# Reading a nanobody interface on a bacterial Hpt domain

The target is a bacterial protein containing an Hpt (histidine phosphotransfer) domain. Its site is a helical surface where leucines and alanines lie among charged side chains. The binder is a 118-residue nanobody, numbered straight along its chain rather than by an antibody scheme.

Target sequence: MSQDPLRYFRVEARELVDQISAGVLDLDQQPGTEPVARLLRFAHTLKGAARVVRQQEIADRAHAFEEVLVPHRADGGALPADEMRELLRLNDEIEGYVAALEPTPEPAPAPAPA

Starting nanobody: QVQLVESGGGLVQPGGSLRLSCVASGFSVSDYTMNWFRQAPGKEREFVAGVSGHSDLTYYADSVKGRFTVSRDDAKNTVYLQMNSLKPEDTGVYYCKRRDYFRSLDLWGQGTQVTVSS

Predicted starting complex, target first:
């Protein structure tokens, strides 16, 4: 009956992570102010939603993601390599935490047998 | 028919080194962000290292930074993970992953066991 807040968060977070993941890949290929603005909106929304449901690991990493992008909001220039690496790392960590919220019936792809 | 096959795992003493290989079939590793993940018994898989598909940027989990190096050999269609200064906490099954644009379509290898034990 009453896992409604986390259930809604799980669906919303999955959608936001898909958008963030796609945007990071797009930004890796082509810099611009529009991709930066879009990513900032998605990260901001994810951070806020994660805080409401006390998903601290997700919220902290969404905040760090925003902090990397904020200086580029106005001009969208190519991110320095170190900053792009940070976005890629944060993206993969956020995906891991969101995936861990999935209901247990969907196992990870089976590890290869020995 | 696409697949990833990891190899190079084994038993090594703390402080030792191993090099893992991930051979891809059915696609080019240069077209995708490729990752290494690991899973210790009783724990969830955790991110280790990655190399981006277009910029060839390498990036690492904090726990392995400075000790591990990921690289890609496009001619051999292979991703490597060089692991130096190994610690017992690096023990686990190491998986190669191809990052898809859609998360549900990520491709995983079968894994290779790394055991760091004195």
């Amino acid at each position: 009956m009453s896992q409604d807040p986390l259930r809604y968060f799980r669906v919303e977070a999955r959608e936001l992570v898909d958008q963030i993941s796609a945007g990071v890949l797009d930004l890796d290929q082509q810099p611009g102010t529009e991709p930066v603005a879009r990513l900032l909106r998605f990260a901001h929304t994810l951070k806020g939603a994660a805080r409401v449901v006390r998903q601290q690991e997700i919220a902290d990493r969404a905040h760090a993601f925003e902090e990397v992008l904020v200086p580029h909001r106005a001009d969208g220039g190519a991110l320095p390599a170190d900053e792009m690496r940070e976005l890629l790392r944060l993206n993969d960590e956020i995906e891991g935490y969101v995936a861990a919220l999935e209901p247990t019936p969907e196992p990870a792809p089976a590890p290869a047998p020995a | 028919q696409v697949q990833l096959v990891e190899s190079g795992g084994g038993l090594v003493q703390p402080g030792g080194s191993l090099r893992l290989s991930c051979v891809a079939s059915g696609f080019s590793v240069s077209d995708y962000t490729m990752n290494w993940f690991r899973q210790a018994p009783g724990k969830e898989r955790e991110f280790v290292a990655g190399v981006s598909g277009h910029s060839d940027l390498t990036y690492y989990a904090d726990s392995v930074k400075g000790r591990f190096t990921v690289s890609r050999d496009d001619a051999k269609n292979t991703v490597y993970l060089q692991m130096n200064s190994l610690k017992p906490e690096d023990t686990g099954v190491y998986y190669c992953k191809r990052r898809d644009y859609f998360r549900s379509l990520d491709l995983w290898g079968q894994g290779t066991q790394v055991t760091v034990s004195s």

All structures and outcomes here are computed predictions, and none comes from an assay. Each candidate carries one edit to the running best, which is initially the starting nanobody.

## The CDR2 loop

Suppose L57V shortens the binder's CDR2 leucine, which rests against the target's M84, R85 and L88. What happens to binding? It would probably weaken greatly. The candidate finds no reliable pose. Valine is also hydrophobic, but it is shorter and branches nearer the backbone, so it may not fill this patch.

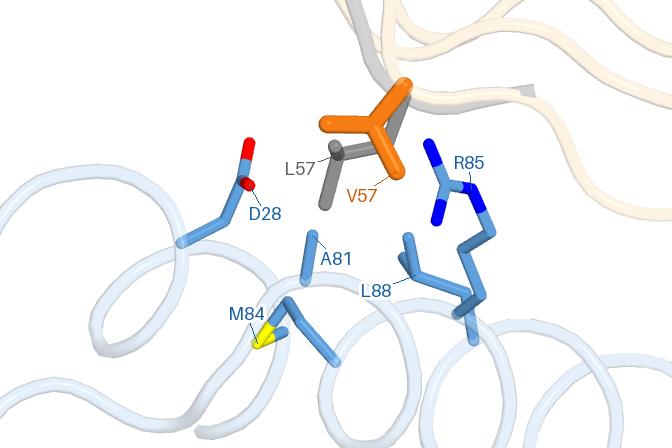
L57V on the earlier pose, with the old side chain gray, the new one orange and the target's D28, A81, M84, R85 and L88 blue. Dashes in these pictures mark polar contacts in a single prediction; the description keeps to bonds found in a majority of the models.

Could you check whether S52G gives the target a stronger partner, given that this serine only grazes the target's D28 and L88? No, a much weaker one is predicted, with no dependable placement. Such light contacts hardly explain the loss. Perhaps serine helps shape CDR2, and glycine leaves the loop too flexible.

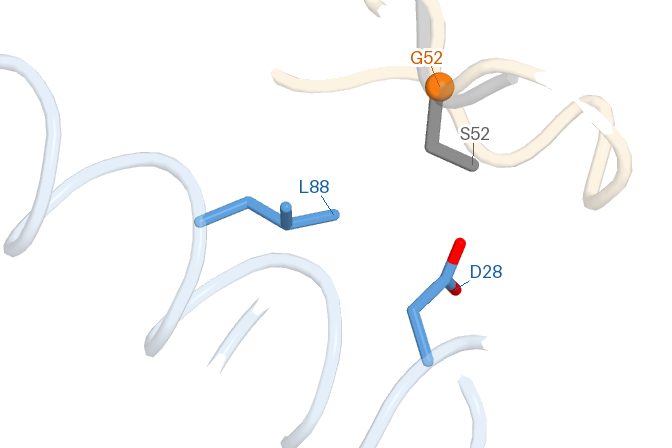
S52G on the earlier pose, near the target's D28 and L88.

## Side chains in CDR1 and CDR2

Rank D31K, at a CDR1 aspartate with no lasting target contact, against the running best: which binds more strongly? The candidate is predicted to, and D31K is carried forward. Lysine makes no lasting contact either, while the pose shifts and the binder's R99 loses its salt bridge to the target's E95. The contacts do not explain the gain, though reversing a negative charge may suit this largely acidic site from a distance.

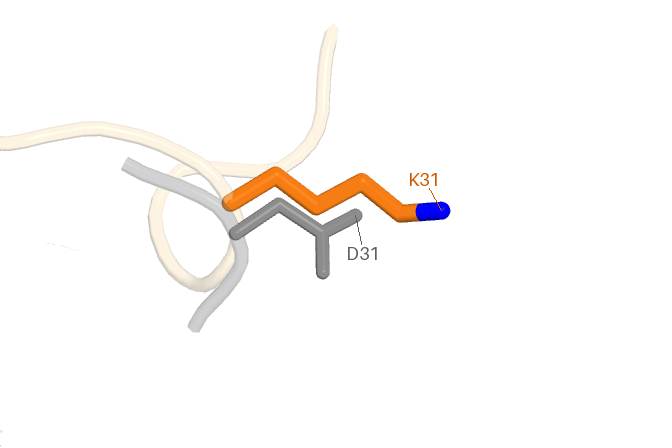
D31K, with no target residue close enough to draw.

What if Y59W enlarges the CDR2 tyrosine that lies against the target's R85, L88, R89 and D92 and hydrogen-bonds to D92? Binding would likely weaken. The nanobody adopts a different pose, with tryptophan against the target's E93, G96 and Y97. The larger ring, which lacks a hydroxyl, seems a poor fit for tyrosine's place.

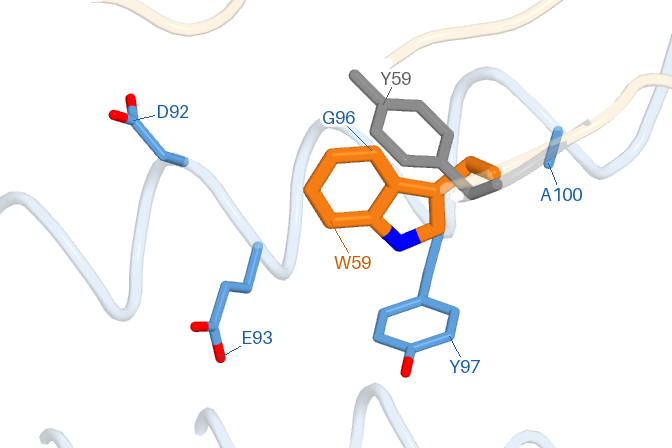
Y59W with the old binder laid onto the new pose, near the target's E93, G96 and Y97.

Does S52I make a stronger partner, now that this serine sits against the target's L88? No, the prediction is a weaker one. The binder docks differently, bringing isoleucine to the target's E12, E15 and L16. Since glycine also fares poorly, the position may need a side chain that is small and polar.

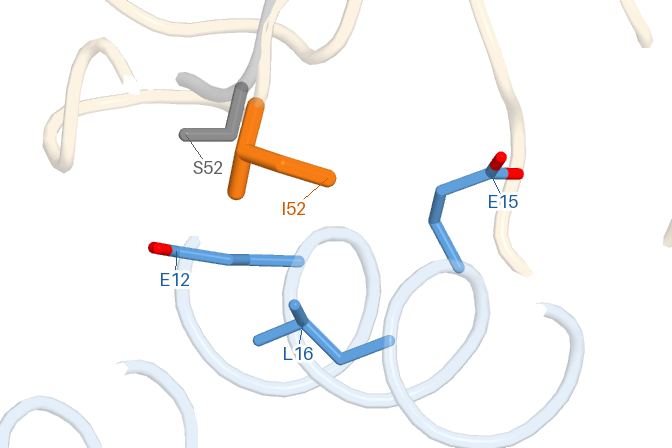
S52I with the old binder laid onto the new pose, near the target's E12, E15 and L16.

## The CDR3 loop

The binder's R99 touches the target's L25 and forms a salt bridge with D92. Which binds more strongly, R99K or the running best? The running best is predicted to, by a wide margin. Lysine still pairs with D92 and touches E95, but in a different pose. Charge alone appears insufficient, and arginine's longer reach and broad guanidinium group probably matter.

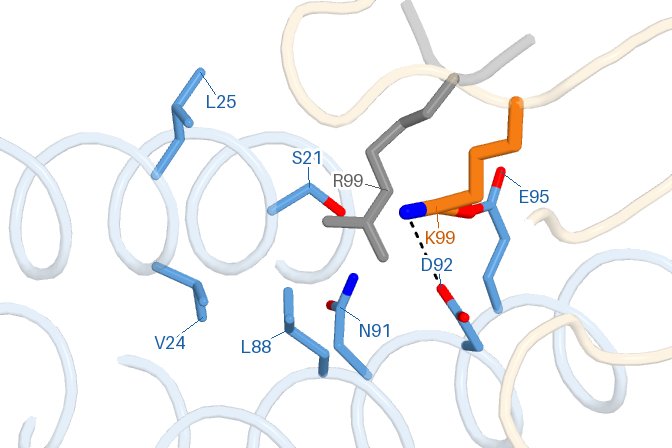
R99K near the target's S21, L25, N91, D92 and E95.

Suppose F102K replaces a CDR3 phenylalanine that has no consistent contact with the target. How does binding respond? It would likely improve, so F102K joins D31K in the running best. Lysine only brushes the target's D18, but the binder's R99 gains hydrogen bonds to N91 and the backbone of S21. The binder's S52 loses contact with the target's L88, as does R103 with V17. A positive charge near D18 may help CDR3 settle.

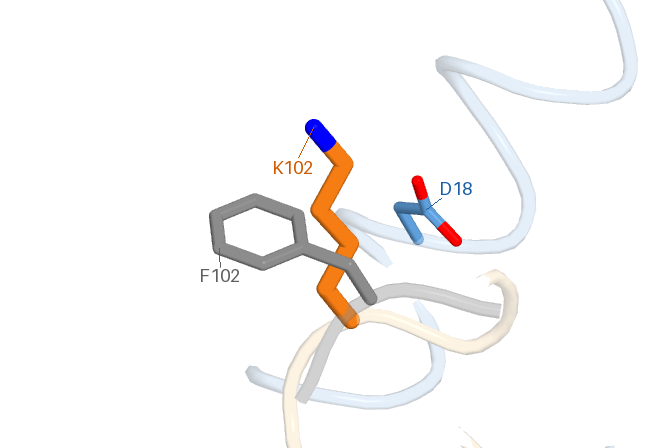
F102K beside the target's D18.

## Around the target's D92 and D18

Is the target offered a stronger partner by Y59T, which replaces the binder's tyrosine spanning the target's R85, L88, R89 and D92? No, a far weaker one is expected, and no convincing pose emerges. Threonine keeps a hydroxyl, but it is probably too short to reach D92 or to cover the surface the ring does.

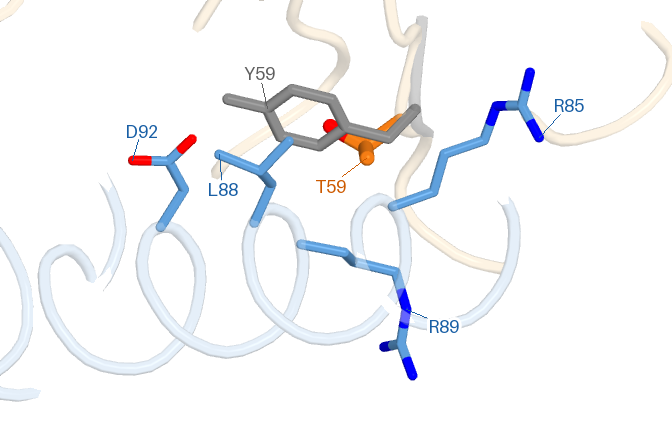
Y59T on the earlier pose, near the target's R85, L88, R89 and D92.

How does Y59E rank, with glutamate replacing that same tyrosine beside the target's two arginines, L88 and D92? The running best is predicted to bind much more strongly. The candidate has no settled placement. Glutamate could in principle pair with an arginine, but it gives up the ring and may repel D92. All three replacements suggest that tyrosine's shape and hydroxyl work together.

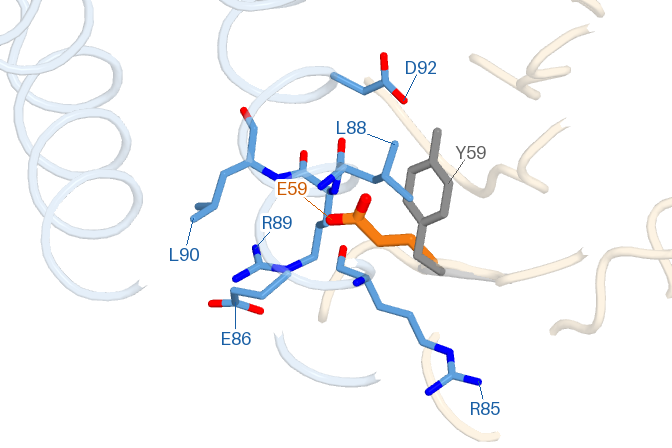
Y59E on the earlier pose, near the target's R85, L88, R89 and D92.

The binder's R103 hydrogen-bonds to the target's D18 and S21, lies against S21 and E95, and pairs with D92. What would R103K do? It would probably weaken binding sharply. Lysine forms a salt bridge with E95 instead and comes near the target's like-charged R14. CDR2 gains some contacts, but the binder's R99 loses its bond to the S21 backbone. Lysine's single amino group probably cannot serve as many partners as arginine does.

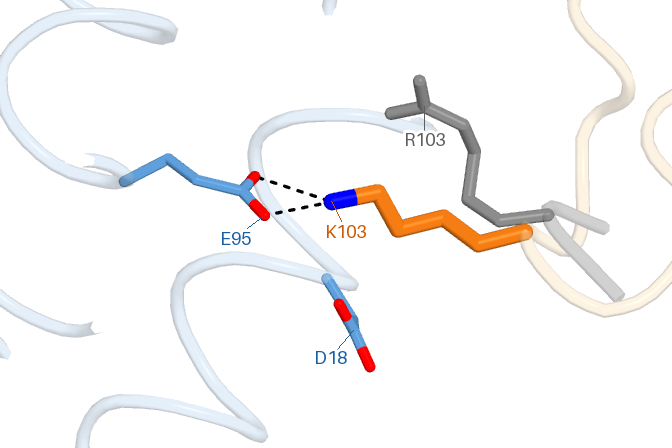
R103K with the old binder laid onto the new pose, near the target's D18 and E95.

Could you check whether N35R, at the CDR1 asparagine that hydrogen-bonds to the target's D92, yields a stronger partner? No, it is modelled as much weaker. Arginine does form salt bridges with D92 and E95, yet the binder's R99 and R103 lose bonds to the target's S21 and D18, and F47 leaves E93. A long positive side chain may crowd an area that CDR3's arginines already serve.

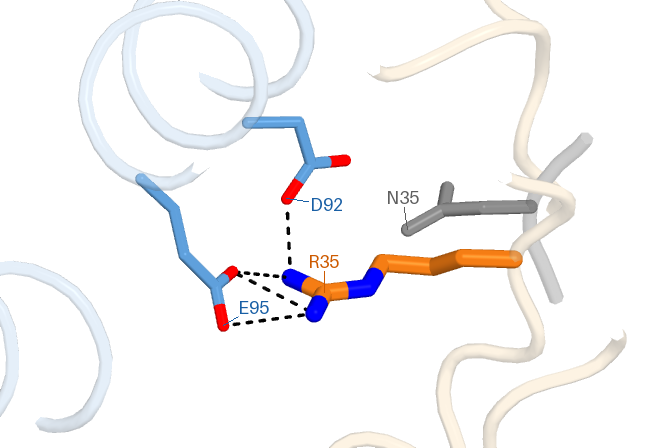
N35R beside the target's D92 and E95.

Rank K102E, which reverses the charge of the lysine brushing the target's D18: which design binds more strongly? The running best does, by far, in the prediction. Glutamate holds no regular contact. The neighboring R103 trades its backbone hydrogen bond to D18 for a salt bridge and stops resting on the target's E95. Repulsion from D18 may disturb the loop, consistent with lysine's advantage over phenylalanine.

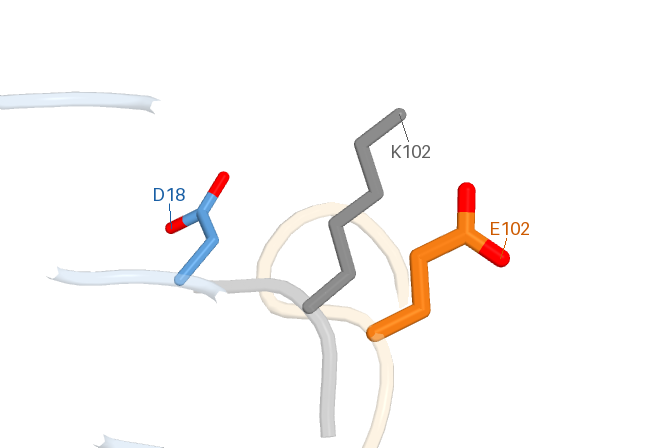
K102E near the target's D18.

Suppose N35K puts lysine in place of the asparagine bonded to the target's D92. What becomes of binding? It would likely fall steeply, and the candidate has no trustworthy pose. As with arginine, an opposite charge does not seem to compensate for replacing a compact, neutral hydrogen-bonding group.

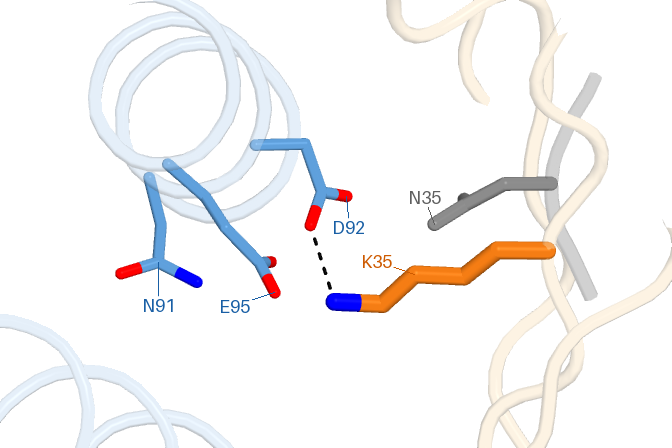
N35K near the target's N91, D92 and E95.

## Around the target's L88, D28 and L25

Would L57W make a stronger partner by enlarging the binder's leucine on the target's M84, R85 and L88? No, a far weaker one is predicted, without a reliable docking position. Tryptophan is probably too bulky. Together with the valine result, this points to a patch that selects for size and shape as well as hydrophobicity.

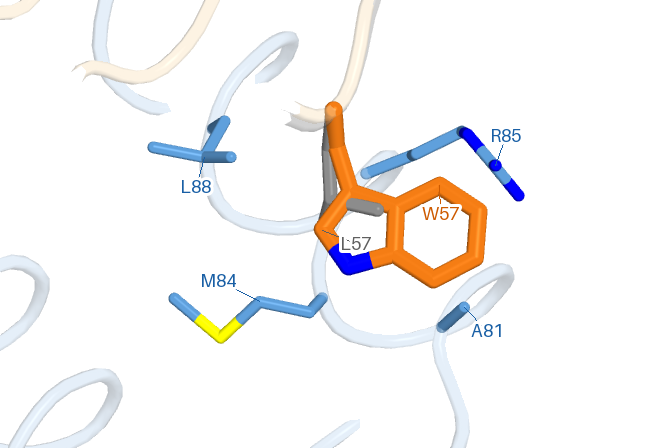
L57W on the earlier pose, near the target's A81, M84, R85 and L88.

Which binds more strongly, the running best or H54G, which removes a CDR2 histidine lying against the target's D28 and Q29? The candidate appears stronger in the prediction, and H54G is kept alongside D31K and F102K. Glycine's backbone hydrogen-bonds to D28. The binder's S52 also bonds to D28 and regains L88, L57 reaches the target's A81, and the binder's D106 is no longer near the like-charged E95. Removing the ring seems to let CDR2 sit closer.

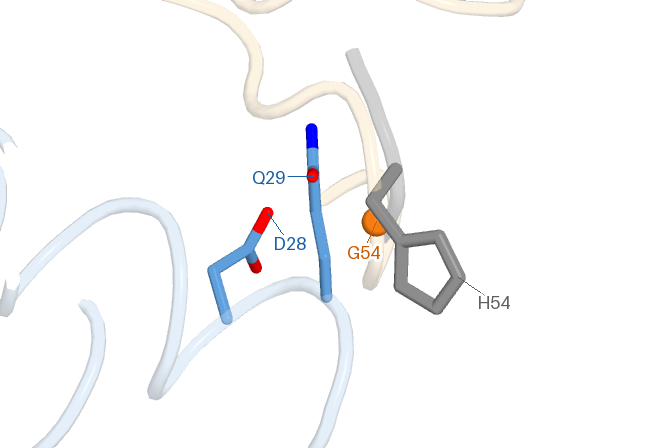
H54G beside the target's D28 and Q29.

What happens if D100T replaces the CDR3 aspartate that just skims the target's L25? Binding would probably weaken. Threonine skims L25 too, and the binder's K97 and R99 gain salt bridges to the target's E95. However, R99 and R103 lose hydrogen bonds to S21, L57 leaves L88, and R103 approaches the target's R14. The aspartate may support the loop's shape, so removing a negative charge is not automatically helpful.

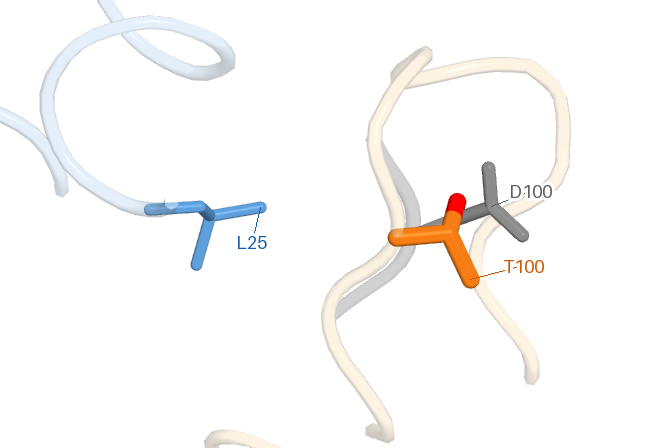
D100T beside the target's L25.

Does G53D, at a CDR2 glycine in light contact with the target's D28, give a stronger partner? No, a much weaker one is expected. Aspartate makes only glancing contact with the target's L25. The binder's S52 and G54 both lose their bonds to D28, and S52 leaves L88, despite new bonds from K97 and R99. Added bulk and negative charge probably push the turn away from D28.

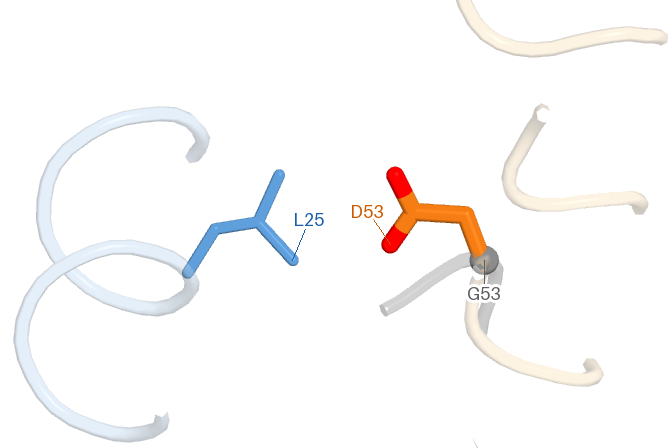
G53D with the old binder laid onto the new pose, near the target's L25.

## What the target asks of a binder

The best design overall carries D31K, F102K and H54G. It is predicted to bind far better than the starting nanobody, with a confidently modelled interface.

Final sequence: QVQLVESGGGLVQPGGSLRLSCVASGFSVSKYTMNWFRQAPGKEREFVAGVSGGSDLTYYADSVKGRFTVSRDDAKNTVYLQMNSLKPEDTGVYYCKRRDYKRSLDLWGQGTQVTVSS

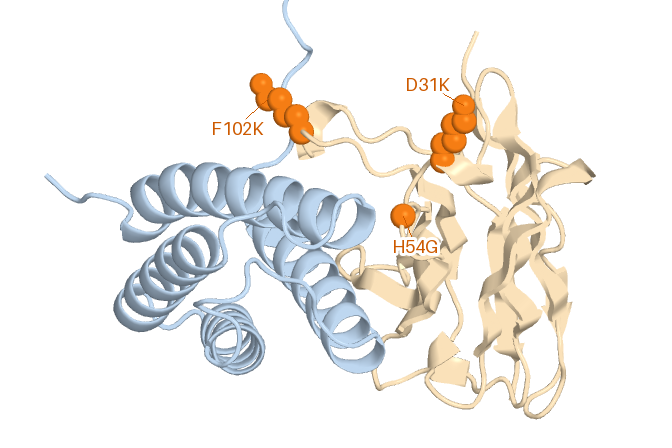
The final complex, with the target pale blue, the binder pale orange and the side chains that differ from the start as orange spheres.

In CDR2, the predictions favor leucine at 57 against the target's A81, M84, R85 and L88, and tyrosine at 59 reaching across R85, L88 and R89 to D92. They also favor a compact turn, with serine at 52 and glycines at 53 and 54, where the binder's S52, G54 and S55 hydrogen-bond to the target's D28.

In CDR3, they favor arginines at 99 and 103, which share the target's S21, N91 and D92, with R103 also pairing with E95. The binder's Y101 covers the target's A22, L25 and D26, although no edit tests it. Asparagine at 35 supplies another bond to D92. Lysine is preferred at the peripheral positions 31 and 102, and aspartate over threonine at 100.

The predictions argue against resizing the binder's L57 or Y59, swapping either arginine for lysine, putting a long positive side chain at 35, or adding an acid at 53, 59 or 102. They favor keeping the existing hydrogen bonds and close packing over collecting new salt bridges.